A binder at this site on the Paenibacillus DUF2071 domain-containing protein had to accommodate mixed chemistry: nonpolar side chains that favor burial, set among acidic groups and backbone atoms that need polar partners once water is displaced.

The target sequence was: MKLSELNPHRPWPLPASPWIMSQVWRHVTFLHWAIEPSILAPFIPEDLILDTYQGKAWISYSCLNVYHAKLRFVPPVPGMLSFNQINIRTYVRSAEGKPGVYFLKIGATNRFVTFGCSTFMHLPFVHNNYQLTTAAPAAHQKFGAVHIACAFPEQEVLRCVVTPVSQPYPATAYPLTTWLTERYSMYTDAQHPFPLREQTTPGTSQILICEVTHHPWTLQDADITVESNSLLAPYGFDLSKAPSLVTYTKELKAYIWGFRNISL

The binder was a 119-residue nanobody (VHH), starting from this sequence: QVQLQESGGGLVQPGGSLRLSCAASGFTFSDYSMSWVRQAPGEGREWVSSIKPRRGKTYYADSVKGRFTIARDNVKNTLYLLMDSLKSDDTAVYYCARIPRLVSNGISWGQGTQVTVSS

Here is the predicted structure of the unmutated complex.
Amino acid sequence: MKLSELNPHRPWPLPASPWIMSQVWRHVTFLHWAIEPSILAPFIPEDLILDTYQGKAWISYSCLNVYHAKLRFVPPVPGMLSFNQINIRTYVRSAEGKPGVYFLKIGATNRFVTFGCSTFMHLPFVHNNYQLTTAAPAAHQKFGAVHIACAFPEQEVLRCVVTPVSQPYPATAYPLTTWLTERYSMYTDAQHPFPLREQTTPGTSQILICEVTHHPWTLQDADITVESNSLLAPYGFDLSKAPSLVTYTKELKAYIWGFRNISL
Amino acid sequence: QVQLQESGGGLVQPGGSLRLSCAASGFTFSDYSMSWVRQAPGEGREWVSSIKPRRGKTYYADSVKGRFTIARDNVKNTLYLLMDSLKSDDTAVYYCARIPRLVSNGISWGQGTQVTVSS
């Protein structure tokens, strides 16, 4: 199957260049909150436009296991890299209207991944402790729970239990789930390019784009019990309310392109 | 080392005005979004206003919109909050904050300046 056939509703064609990495994403849990756009806008680079759905901005946690990360054209390495990752993201568009995600923070349990991605790709990776545990279904449950325990060095934590409750459905079945999950561009701000020196050229800001493709998301609605959630409290975001939407995906394979400057 | 020093707080009657200043050093001020955040006694921190670095777009909480004006002077590396039509509900410690461009750096906070509105 050609990559162009994976996702017929992709709003932009695949990049002409070859993809550079594949990953399998497992036990993907999305926690979504609607928030007033004016509260979030200061965190968005000026060259990106904060995207909204029905007048609200959205913050999401994407909690997952990265499995079988593989670079294209590189011989397989025994014991392929596997680690847990949590993305804290919001939704943006380029000046041309190209939709994507912007990562506010990314936690990963692999120190080499966090160093490499923060240093060479300017992604906001921080090393963290993240335990993801699955359980067999309890009595009165059709699906097993996913236990998430995540701690960053600054004492920000997420502890919750997520239990899928619906049969799987395509994200494209509803406008909101499509808008939140069918995003194929990742944006980052390269304010500290490698080497880690401040640029001396005045007023230069570079927004990088990384494109991804995959099959459309297959989602399940999920119930959540939140024991603690302080991941964004230091940044002034009030996420103490229950998420507006919680979904689960067992597995999804993704193909990832290299970064490029959106000004070109 | 990032340093943020607020000044201009004080005691004022309802309907009065104050101008807060925040002197910034230890970073390229013109590259960062800046915010004012306040904390009333016994309350959590409440976002008040923000200003973007290059184009200077401003944002305000609904509770202060039309009464407060945020401004920046990139030559003097100074952030301002012009507060008009002050109410008792505006009584708080006001903090200057530098919004990070890399999440790993976190928000940088000043020490705060007290604003008290009382009749």
């Amino acid at each position: 199957m050609k990559l162009s056939e994976l996702n017929p509703h992709r709003p932009w064609p695949l990049p002409a260049s070859p993809w550079i990495m594949s990953q399998v994403w497992r036990h993907v849990t999305f926690l979504h909150w609607a928030i007033e756009p004016s509260i979030l806008a200061p965190f968005i680079p000026e060259d990106l436009i904060l995207d909204t759905y029905q007048g609200k901005a959205w913050i999401s946690y994407s909690c997952l296991n990265v499995y079988h990360a593989k670079l294209r054209f590189v011989p397989p390495v025994p014991g392929m890299l596997s680690f847990n990752q949590i993305n804290i993201r919001t939704y943006v568009r380029s000046a041309e209207g190209k939709p994507g995600v912007y990562f506010l923070k990314i936690g990963a349990t692999n120190r080499f991944v966090t160093f490499g991605c923060s240093t060479f790709m300017h992604l906001p990776f921080v090393h963290n402790n993240y335990q993801l545990t699955t359980a067999a279904p309890a009595a009165h449950q059709k699906f097993g729970a996913v236990h998430i325990a995540c701690a960053f060095p600054e004492q920000e934590v997420l502890r919750c239990v997520v239990t899928p409750v619906s049969q799987p459905y395509p994200a494209t079945a509803y406008p909101l789930t499509t808008w939140l999950t069918e995003r194929y561009s990742m944006y980052t701000d390269a304010q500290h390019p490698f080497p880690l020196r401040e640029q001396t050229t005045p007023g230069t800001s570079q927004i990088l784009i990384c494109e991804v493709t995959h099959h459309p998301w297959t989602l399940q609605d999920a119930d959540i019990t939140v024991e603690s959630n302080s991941l964004l409290a230091p940044y002034g975001f009030d996420l103490s309310k229950a998420p507006s939407l919680v979904t689960y995906t067992k597995e999804l394979k993704a193909y990832i392109w290299g970064f490029r400057n959106i000004s070109l | 080392q990032v340093q943020l020093q607020e000044s201009g707080g004080g005691l004022v009657q309802p309907g009065g005005s104050l101008r807060l200043s925040c002197a910034a050093s230890g970073f390229t001020f013109s590259d960062y979004s800046m915010s004012w955040v306040r904390q009333a006694p016994g309350e959590g921190r409440e976002w008040v206003s923000s200003i973007k670095p290059r184009r200077g777009k401003t944002y305000y909480a609904d509770s202060v919109k039309g009464r407060f004006t945020i401004a920046r002077d990139n030559v003097k590396n100074t952030l301002y909050l012009l507060m008009d039509s002050l109410k008792s509900d505006d009584t708080a410690v006001y903090y200057c904050a530098r919004i990070p461009r890399l999440v790993s750096n976190g928000i940088s906070w000043g020490q705060g300046t007290q604003v008290t509105v009382s009749s």

All structures and outcomes here came from computation, and no affinity was measured. Numbering runs sequentially along each chain, without an antibody scheme.

In the starting model, CDR2 lay along the target from Ser38 to Asp47, assisted by the binder's Ser33 and Trp47, while CDR3 reached target residues including Phe43, Leu104, Asp189 and Tyr235. Each variant was made from the best design so far, the incumbent, and compared with it.

The first variant put valine in place of Ser50, a CDR2 residue that rested against target Pro42. For binding the target, the edit was predicted to be detrimental, and it was dropped. The variant could not be placed with confidence, so crowding of the proline by a branched side chain remained only a possibility.

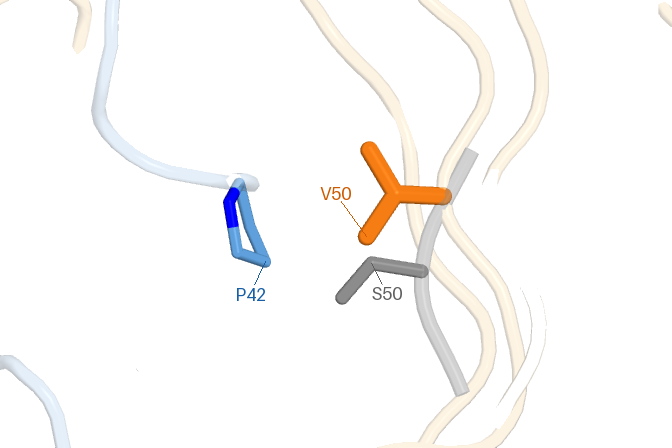
Valine in place of Ser50 beside target Pro42, with the old side chain gray, the new one orange and target residues blue. The close-ups each come from a single predicted structure, whose polar contacts are dashed; the text goes by what most predictions agree on, which may be fewer bonds.

The next variant had glycine in place of Arg54 and lysine in place of Arg55 in CDR2, with serine in place of Arg101 in CDR3. The CDR2 arginines had formed salt bridges in the target's Glu46 and Asp47 patch, while Arg101 had paired with target Asp189 and hydrogen-bonded to target Ser205. In the prediction, this binder underperformed the incumbent. No reliable pose emerged. Lost charge pairing was a plausible cause, but no single edit could be blamed.

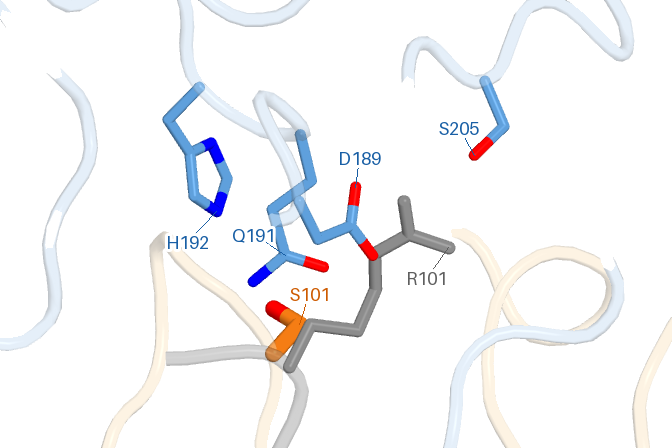
Serine in place of Arg101, laid onto the earlier pose, with target Asp189, Gln191, His192 and Ser205.

Within CDR3, glycine in place of Arg101 came with valine in place of Gly106 and methionine in place of Ile107. Arg101 had engaged target Asp189, Gly106 had grazed target Tyr235, and Ile107 had leaned on that ring. This sequence was predicted to bind more loosely and was set aside. Its placement was uncertain, though removing a salt bridge and shifting the loop's flexible points could both have mattered.

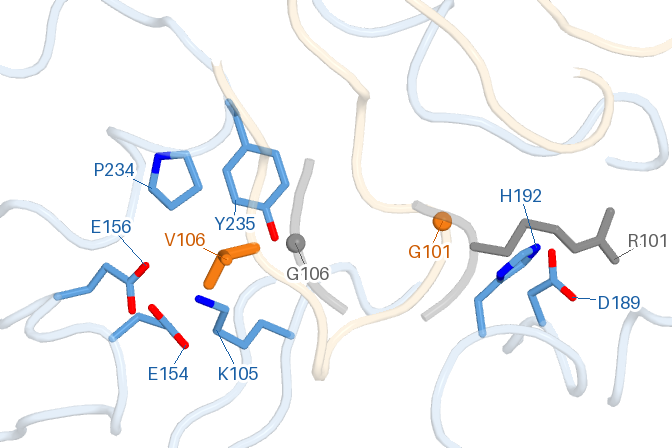
Glycine in place of Arg101 and valine in place of Gly106, with target residues including Glu154, Asp189 and Tyr235.

Histidine in place of Tyr59 changed a CDR2 ring that lay against Ser38 and Ala41 of a target helix. Carrying it, the binder was impaired in predicted binding relative to the incumbent. The model gave no trustworthy contacts, but a smaller, more polar ring may have covered the helix less well.

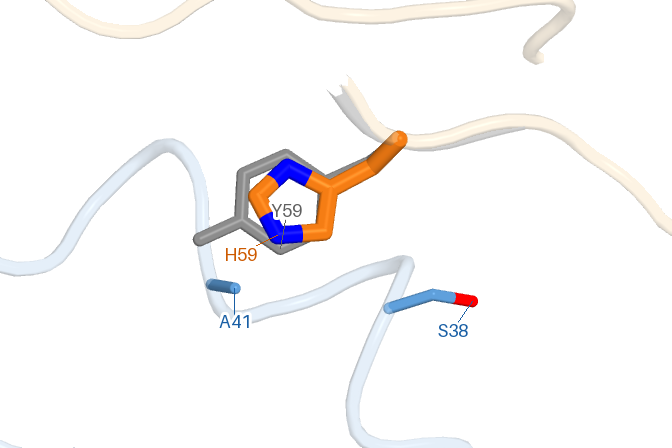
Histidine in place of Tyr59, laid onto the earlier pose, with target Ser38 and Ala41.

Histidine in place of Tyr59 was then combined with threonine in place of Arg101 and tyrosine in place of Ile107. The old residues had met the target at Ser38 and Ala41, around Asp189, and at Tyr235, respectively. The computed interface was likely worse than the incumbent's, and the starting design stayed. With the pose unresolved and the histidine already unfavorable alone, little could be inferred about the other edits.

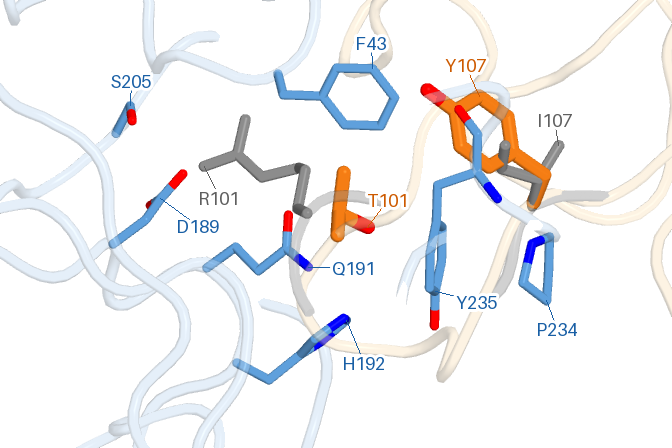
Threonine in place of Arg101 and tyrosine in place of Ile107, laid onto the earlier pose, with target residues including Phe43, Asp189 and Tyr235.

Arginine in place of Pro53 altered a CDR2 residue that only brushed target Glu46. As far as modelled binding went, the edit was detrimental and was not kept. No dependable structure explained this. Proline restricts the backbone, and that restraint may have been worth more than another positive charge near the acidic patch.

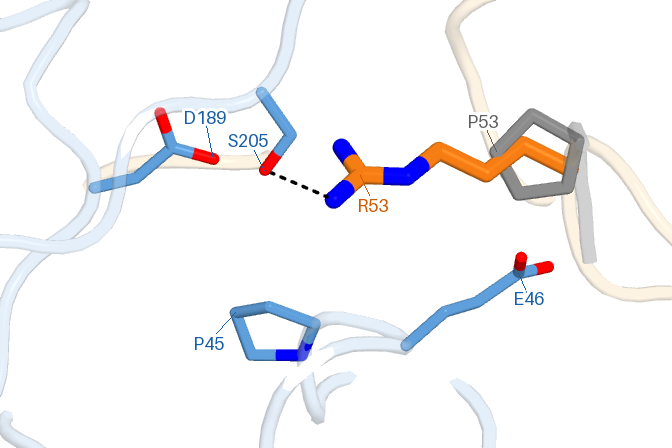
Arginine in place of Pro53, with target Pro45, Glu46, Asp189 and Ser205.

Phenylalanine in place of Val103 enlarged a CDR3 side chain that touched target Leu104, Lys105 and Pro124. The binder was predicted to outperform the incumbent by a wide margin and replaced it. The ring nestled among target Phe43, Ile88, Leu104, Lys105, Leu232, Tyr235 and Phe237, while the residue's backbone hydrogen-bonded to target Leu104, Lys105 and Tyr235. The binder's Pro100 and Ile107 also gained contacts. The ring apparently filled a largely hydrophobic pocket beyond valine's reach, seating the surrounding loop as it did so.

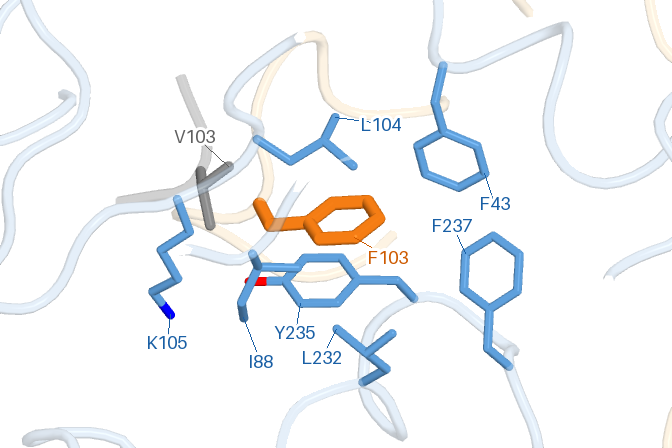
Phenylalanine in place of Val103, with target Phe43, Ile88, Leu104, Lys105, Leu232, Tyr235 and Phe237.

On that background came leucine in place of Gly26 in CDR1 and asparagine in place of Pro53. The glycine had skimmed target Glu198, and the proline now rested on target Glu46. The sequence was predicted to bind far more loosely and was rejected. Leucine found no steady partner, asparagine scarcely reached Glu46, and the binder's Ser33 and Lys52 lost contacts with target Pro42. This fitted a role for the proline in shaping CDR2, although the leucine could have contributed.

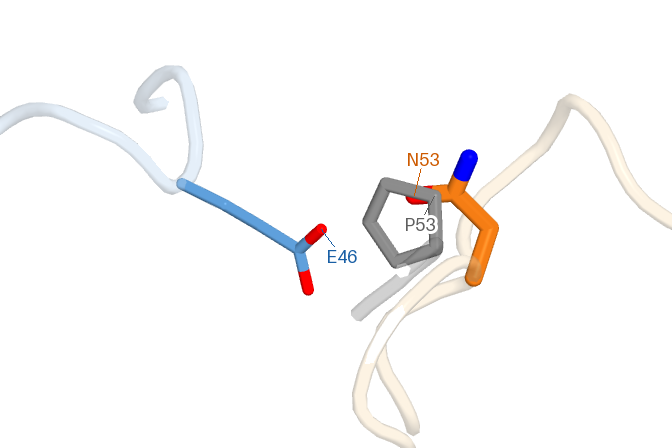
Asparagine in place of Pro53, with target Glu46.

Phenylalanine in place of Tyr32 in CDR1 was paired with serine in place of Asn105 in CDR3. The tyrosine had no persistent contact, and the asparagine lightly touched target Leu196 and Tyr235. With these edits, predicted binding was about unchanged, so the incumbent stood. Phenylalanine stayed out of contact, serine grazed Tyr235, and the binder's Arg101 left target Gln191. Neither edited side chain seemed to bear much load.

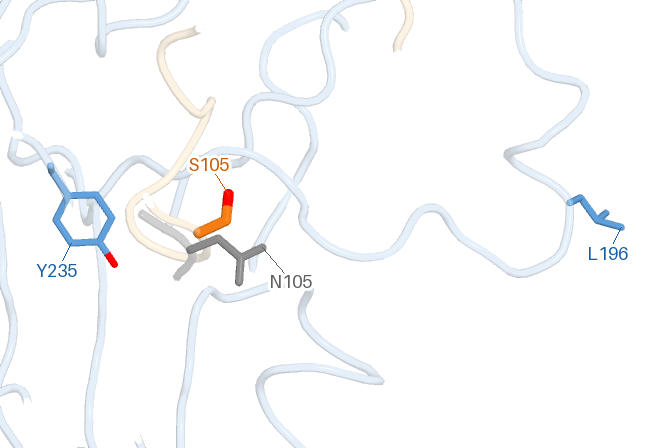
Serine in place of Asn105, with target Leu196 and Tyr235.

Another variant carried histidine in place of Gly26, lysine in place of Arg54 and phenylalanine in place of Leu102. Gly26 had bordered target Glu198, Arg54 now held target Glu46 through its backbone, and Leu102 in CDR3 lay against target Pro124 and His192. The computed interface was likely equal to the incumbent's, and the edits were not retained. Histidine made no lasting contact, and lysine kept the backbone bond, which needed no particular side-chain group. The new ring met target Tyr102, Leu104 and Pro124, but contacts lost at the binder's Lys52 and Ile107 may have offset that.

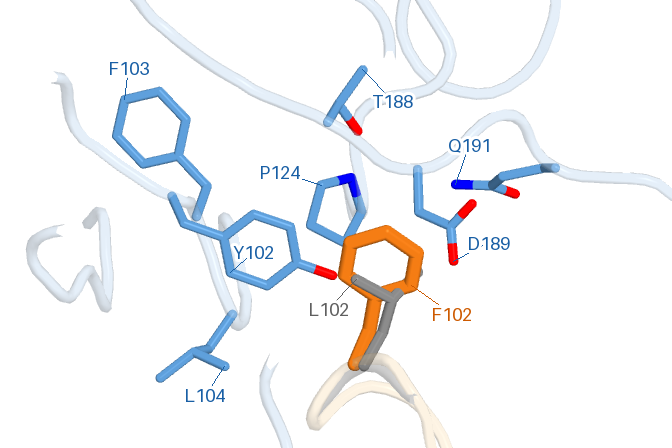
Phenylalanine in place of the binder's Leu102, with target residues including Tyr102, Leu104 and Pro124.

Lysine in place of Gly56 added a charge to CDR2 at a position in marginal contact with target Glu46. For predicted binding the edit was neutral, and it was left behind. Lysine remained just as marginal and formed no salt bridge, while the binder's Arg101 and Leu102 lost contact with target Gln191 and His192, respectively. Mere proximity to an acid appeared to offer little.

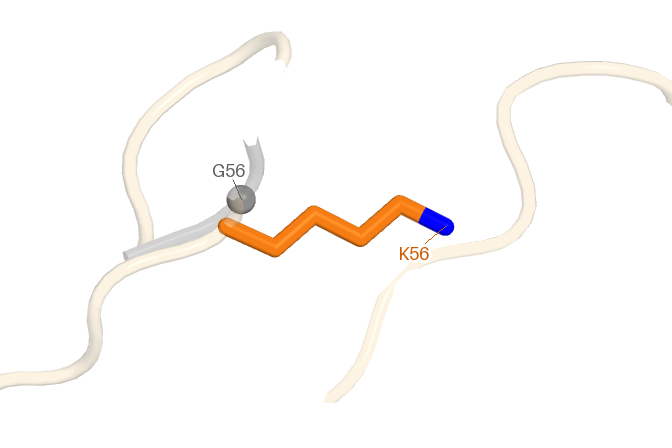
Lysine in place of Gly56, with no target residue close enough to be drawn.

Asparagine in place of Pro53 returned alongside two CDR3 edits, leucine in place of Ile99 and tryptophan in place of Ser104. Pro53 had contacted target Glu46, Ile99 had covered target Pro42 and Phe43, and Ser104 had brushed target Lys105, Leu196 and Tyr235. As modelled, the binder underperformed the incumbent. Leucine kept isoleucine's partners, and tryptophan spread over target Pro124, Val126, Pro193 and Pro195. However, asparagine hardly touched Glu46, the binder's Arg55 lost a hydrogen bond to that residue, and its Phe103 lost target Ile88. The added surface perhaps failed to repay disturbance of CDR2 and the pocket.

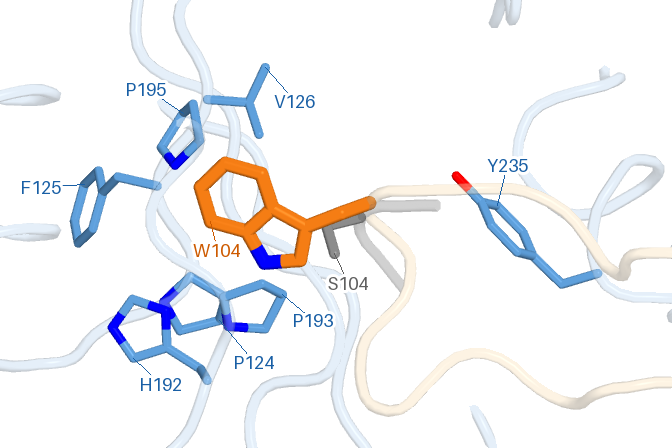
Tryptophan in place of Ser104, with target residues including Pro124, Val126, Pro193 and Pro195.

Arginine in place of Tyr32 was tried with glycine in place of Leu102. The tyrosine had lacked a steady partner, while the leucine had lain on target Pro124 and His192. This sequence was predicted to bind more tightly and became the incumbent. Arginine formed a salt bridge with target Glu198, to which the binder's Asn105 now hydrogen-bonded, and glycine made a backbone-to-backbone hydrogen bond with target Phe43. These polar gains plausibly outweighed some lost packing, though the two edits were not separated.

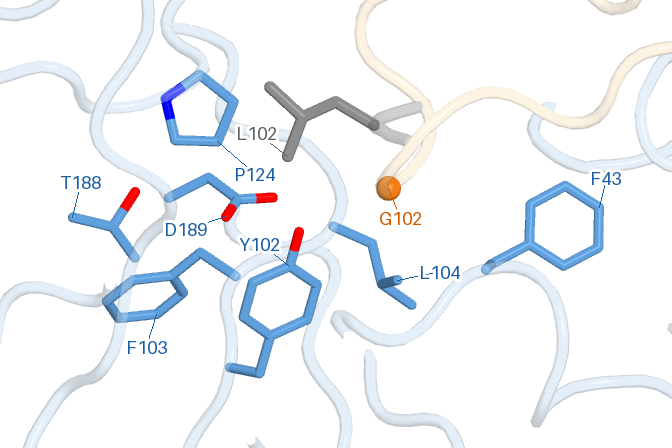
Glycine in place of the binder's Leu102, with target residues including Phe43, Tyr102, Leu104 and Pro124.

Leucine in place of Tyr59 put an aliphatic side chain where the ring had covered target Ser38 and Ala41. Carrying it, the binder was impaired in computed binding, so tyrosine stayed. Leucine contacted target Pro42 instead, and the binder's Asn105 lost hydrogen bonds to target Glu198 and Tyr235. Together with the histidine result, this suggested that tyrosine's reach and broad ring suited the helix.

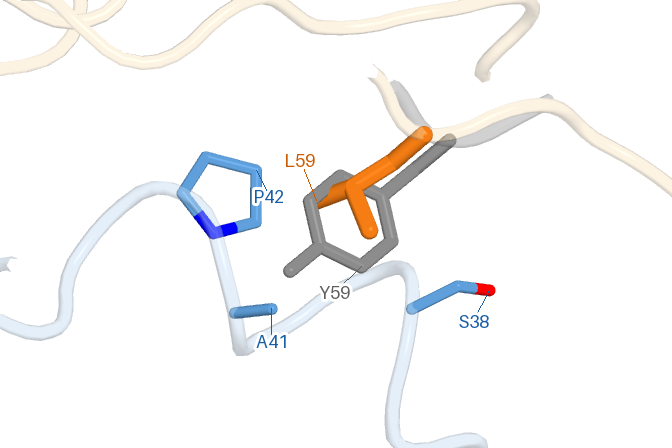
Leucine in place of Tyr59, with target Ser38, Ala41 and Pro42.

Serine in place of Arg55, glycine in place of Asn105 and arginine in place of Gly106 came together. Arg55 had met target Glu46 through packing and a backbone hydrogen bond, Asn105 had bonded to target Glu198 and Tyr235, and Gly106 had just reached that tyrosine. The predicted interface was likely better than the incumbent's, and all three edits were carried forward. Serine bonded to Glu46 through both backbone and hydroxyl, glycine kept the backbone bond to Tyr235, and the new arginine paired with target Glu154. The binder's Arg32 and Arg98 lost their salt bridges to target Glu198. The exchange appeared favorable overall, but credit could not be assigned to one edit.

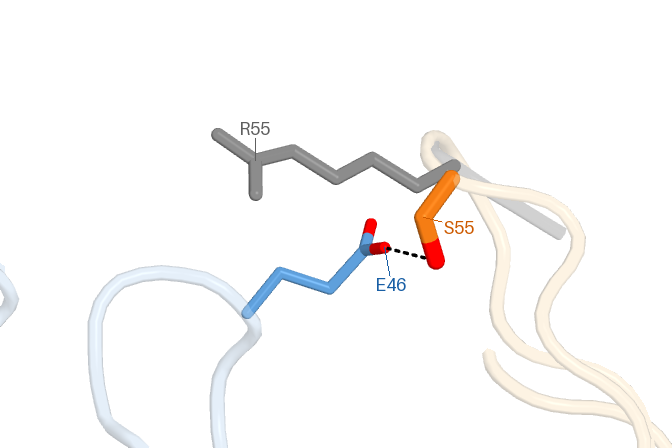
Serine in place of Arg55, with target Glu46.

Lysine in place of Pro53 was combined with histidine in place of Ser104. The proline had pressed against target Glu46, and the serine had faint contact with target Leu104, Pro124 and Tyr235. For binding the target, the pair was predicted to be strongly detrimental and was discarded. Lysine still lay against Glu46 and histidine grazed Pro124, but the binder's Ser33 released target Pro42 and its Gly102 lost the bond to target Phe43. Ser33 had also let go in an earlier variant lacking the proline, which pointed again to loop shape without clearing the histidine.

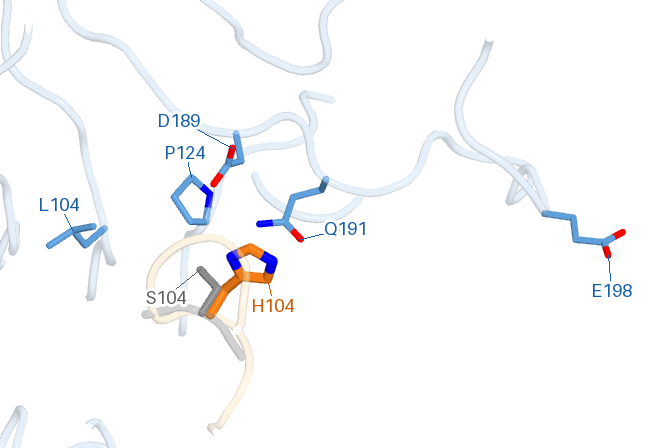
Histidine in place of Ser104, with target Leu104, Pro124, Asp189, Gln191 and Glu198.

Leucine in place of Phe27 changed a CDR1 residue with no sustained target contact. The binder was predicted to perform like the incumbent, which was retained. Leucine found no steady partner either, consistent with a position outside the interface.

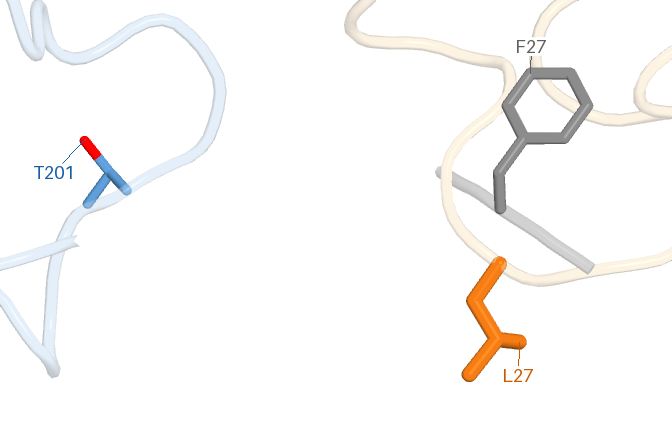
Leucine in place of Phe27, with target Thr201.

The best design overall carried arginine in place of Tyr32, serine in place of Arg55, glycine in place of Leu102, phenylalanine in place of Val103, glycine in place of Asn105 and arginine in place of Gly106. Its interface was modelled with confidence and was predicted to be far better than the starting one.

Its sequence was: QVQLQESGGGLVQPGGSLRLSCAASGFTFSDRSMSWVRQAPGEGREWVSSIKPRSGKTYYADSVKGRFTIARDNVKNTLYLLMDSLKSDDTAVYYCARIPRGFSGRISWGQGTQVTVSS

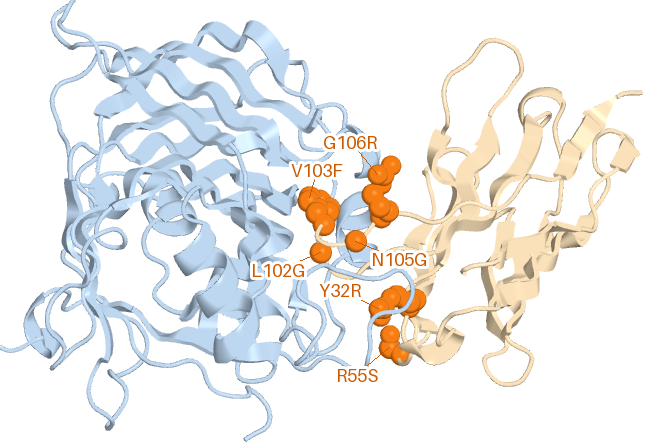
The whole final complex, with the target pale blue, the binder pale orange and side chains that differ from the start as orange spheres.

Above all, the predictions favored a large hydrophobic ring, phenylalanine, at binder position 103, in the pocket lined by target Phe43, Ile88, Leu104, Leu232, Tyr235 and Phe237. Around it, the binder's nonpolar Ile99, Pro100 and Ile107 covered target Phe43. They also favored keeping Arg101 near target Asp189 and Ser205, with glycines at binder positions 102 and 105 bonding through their backbones, serine at 55 facing target Glu46, and arginine at 106 facing target Glu154. Those preferences rested on combined edits, as did the binder's Arg32, whose salt bridge did not persist.

Along the target's Ser38 to Glu46 stretch, the models favored a small serine at binder position 50, a rigid proline at 53 and tyrosine at 59, supported by contacts from the binder's unedited Ser33, Trp47 and Lys52. They argued against replacing Pro53, since every variant that did so fared worse, and showed no benefit in variants with added bulk at binder positions 26 or 104, or with an unpaired positive charge at 56.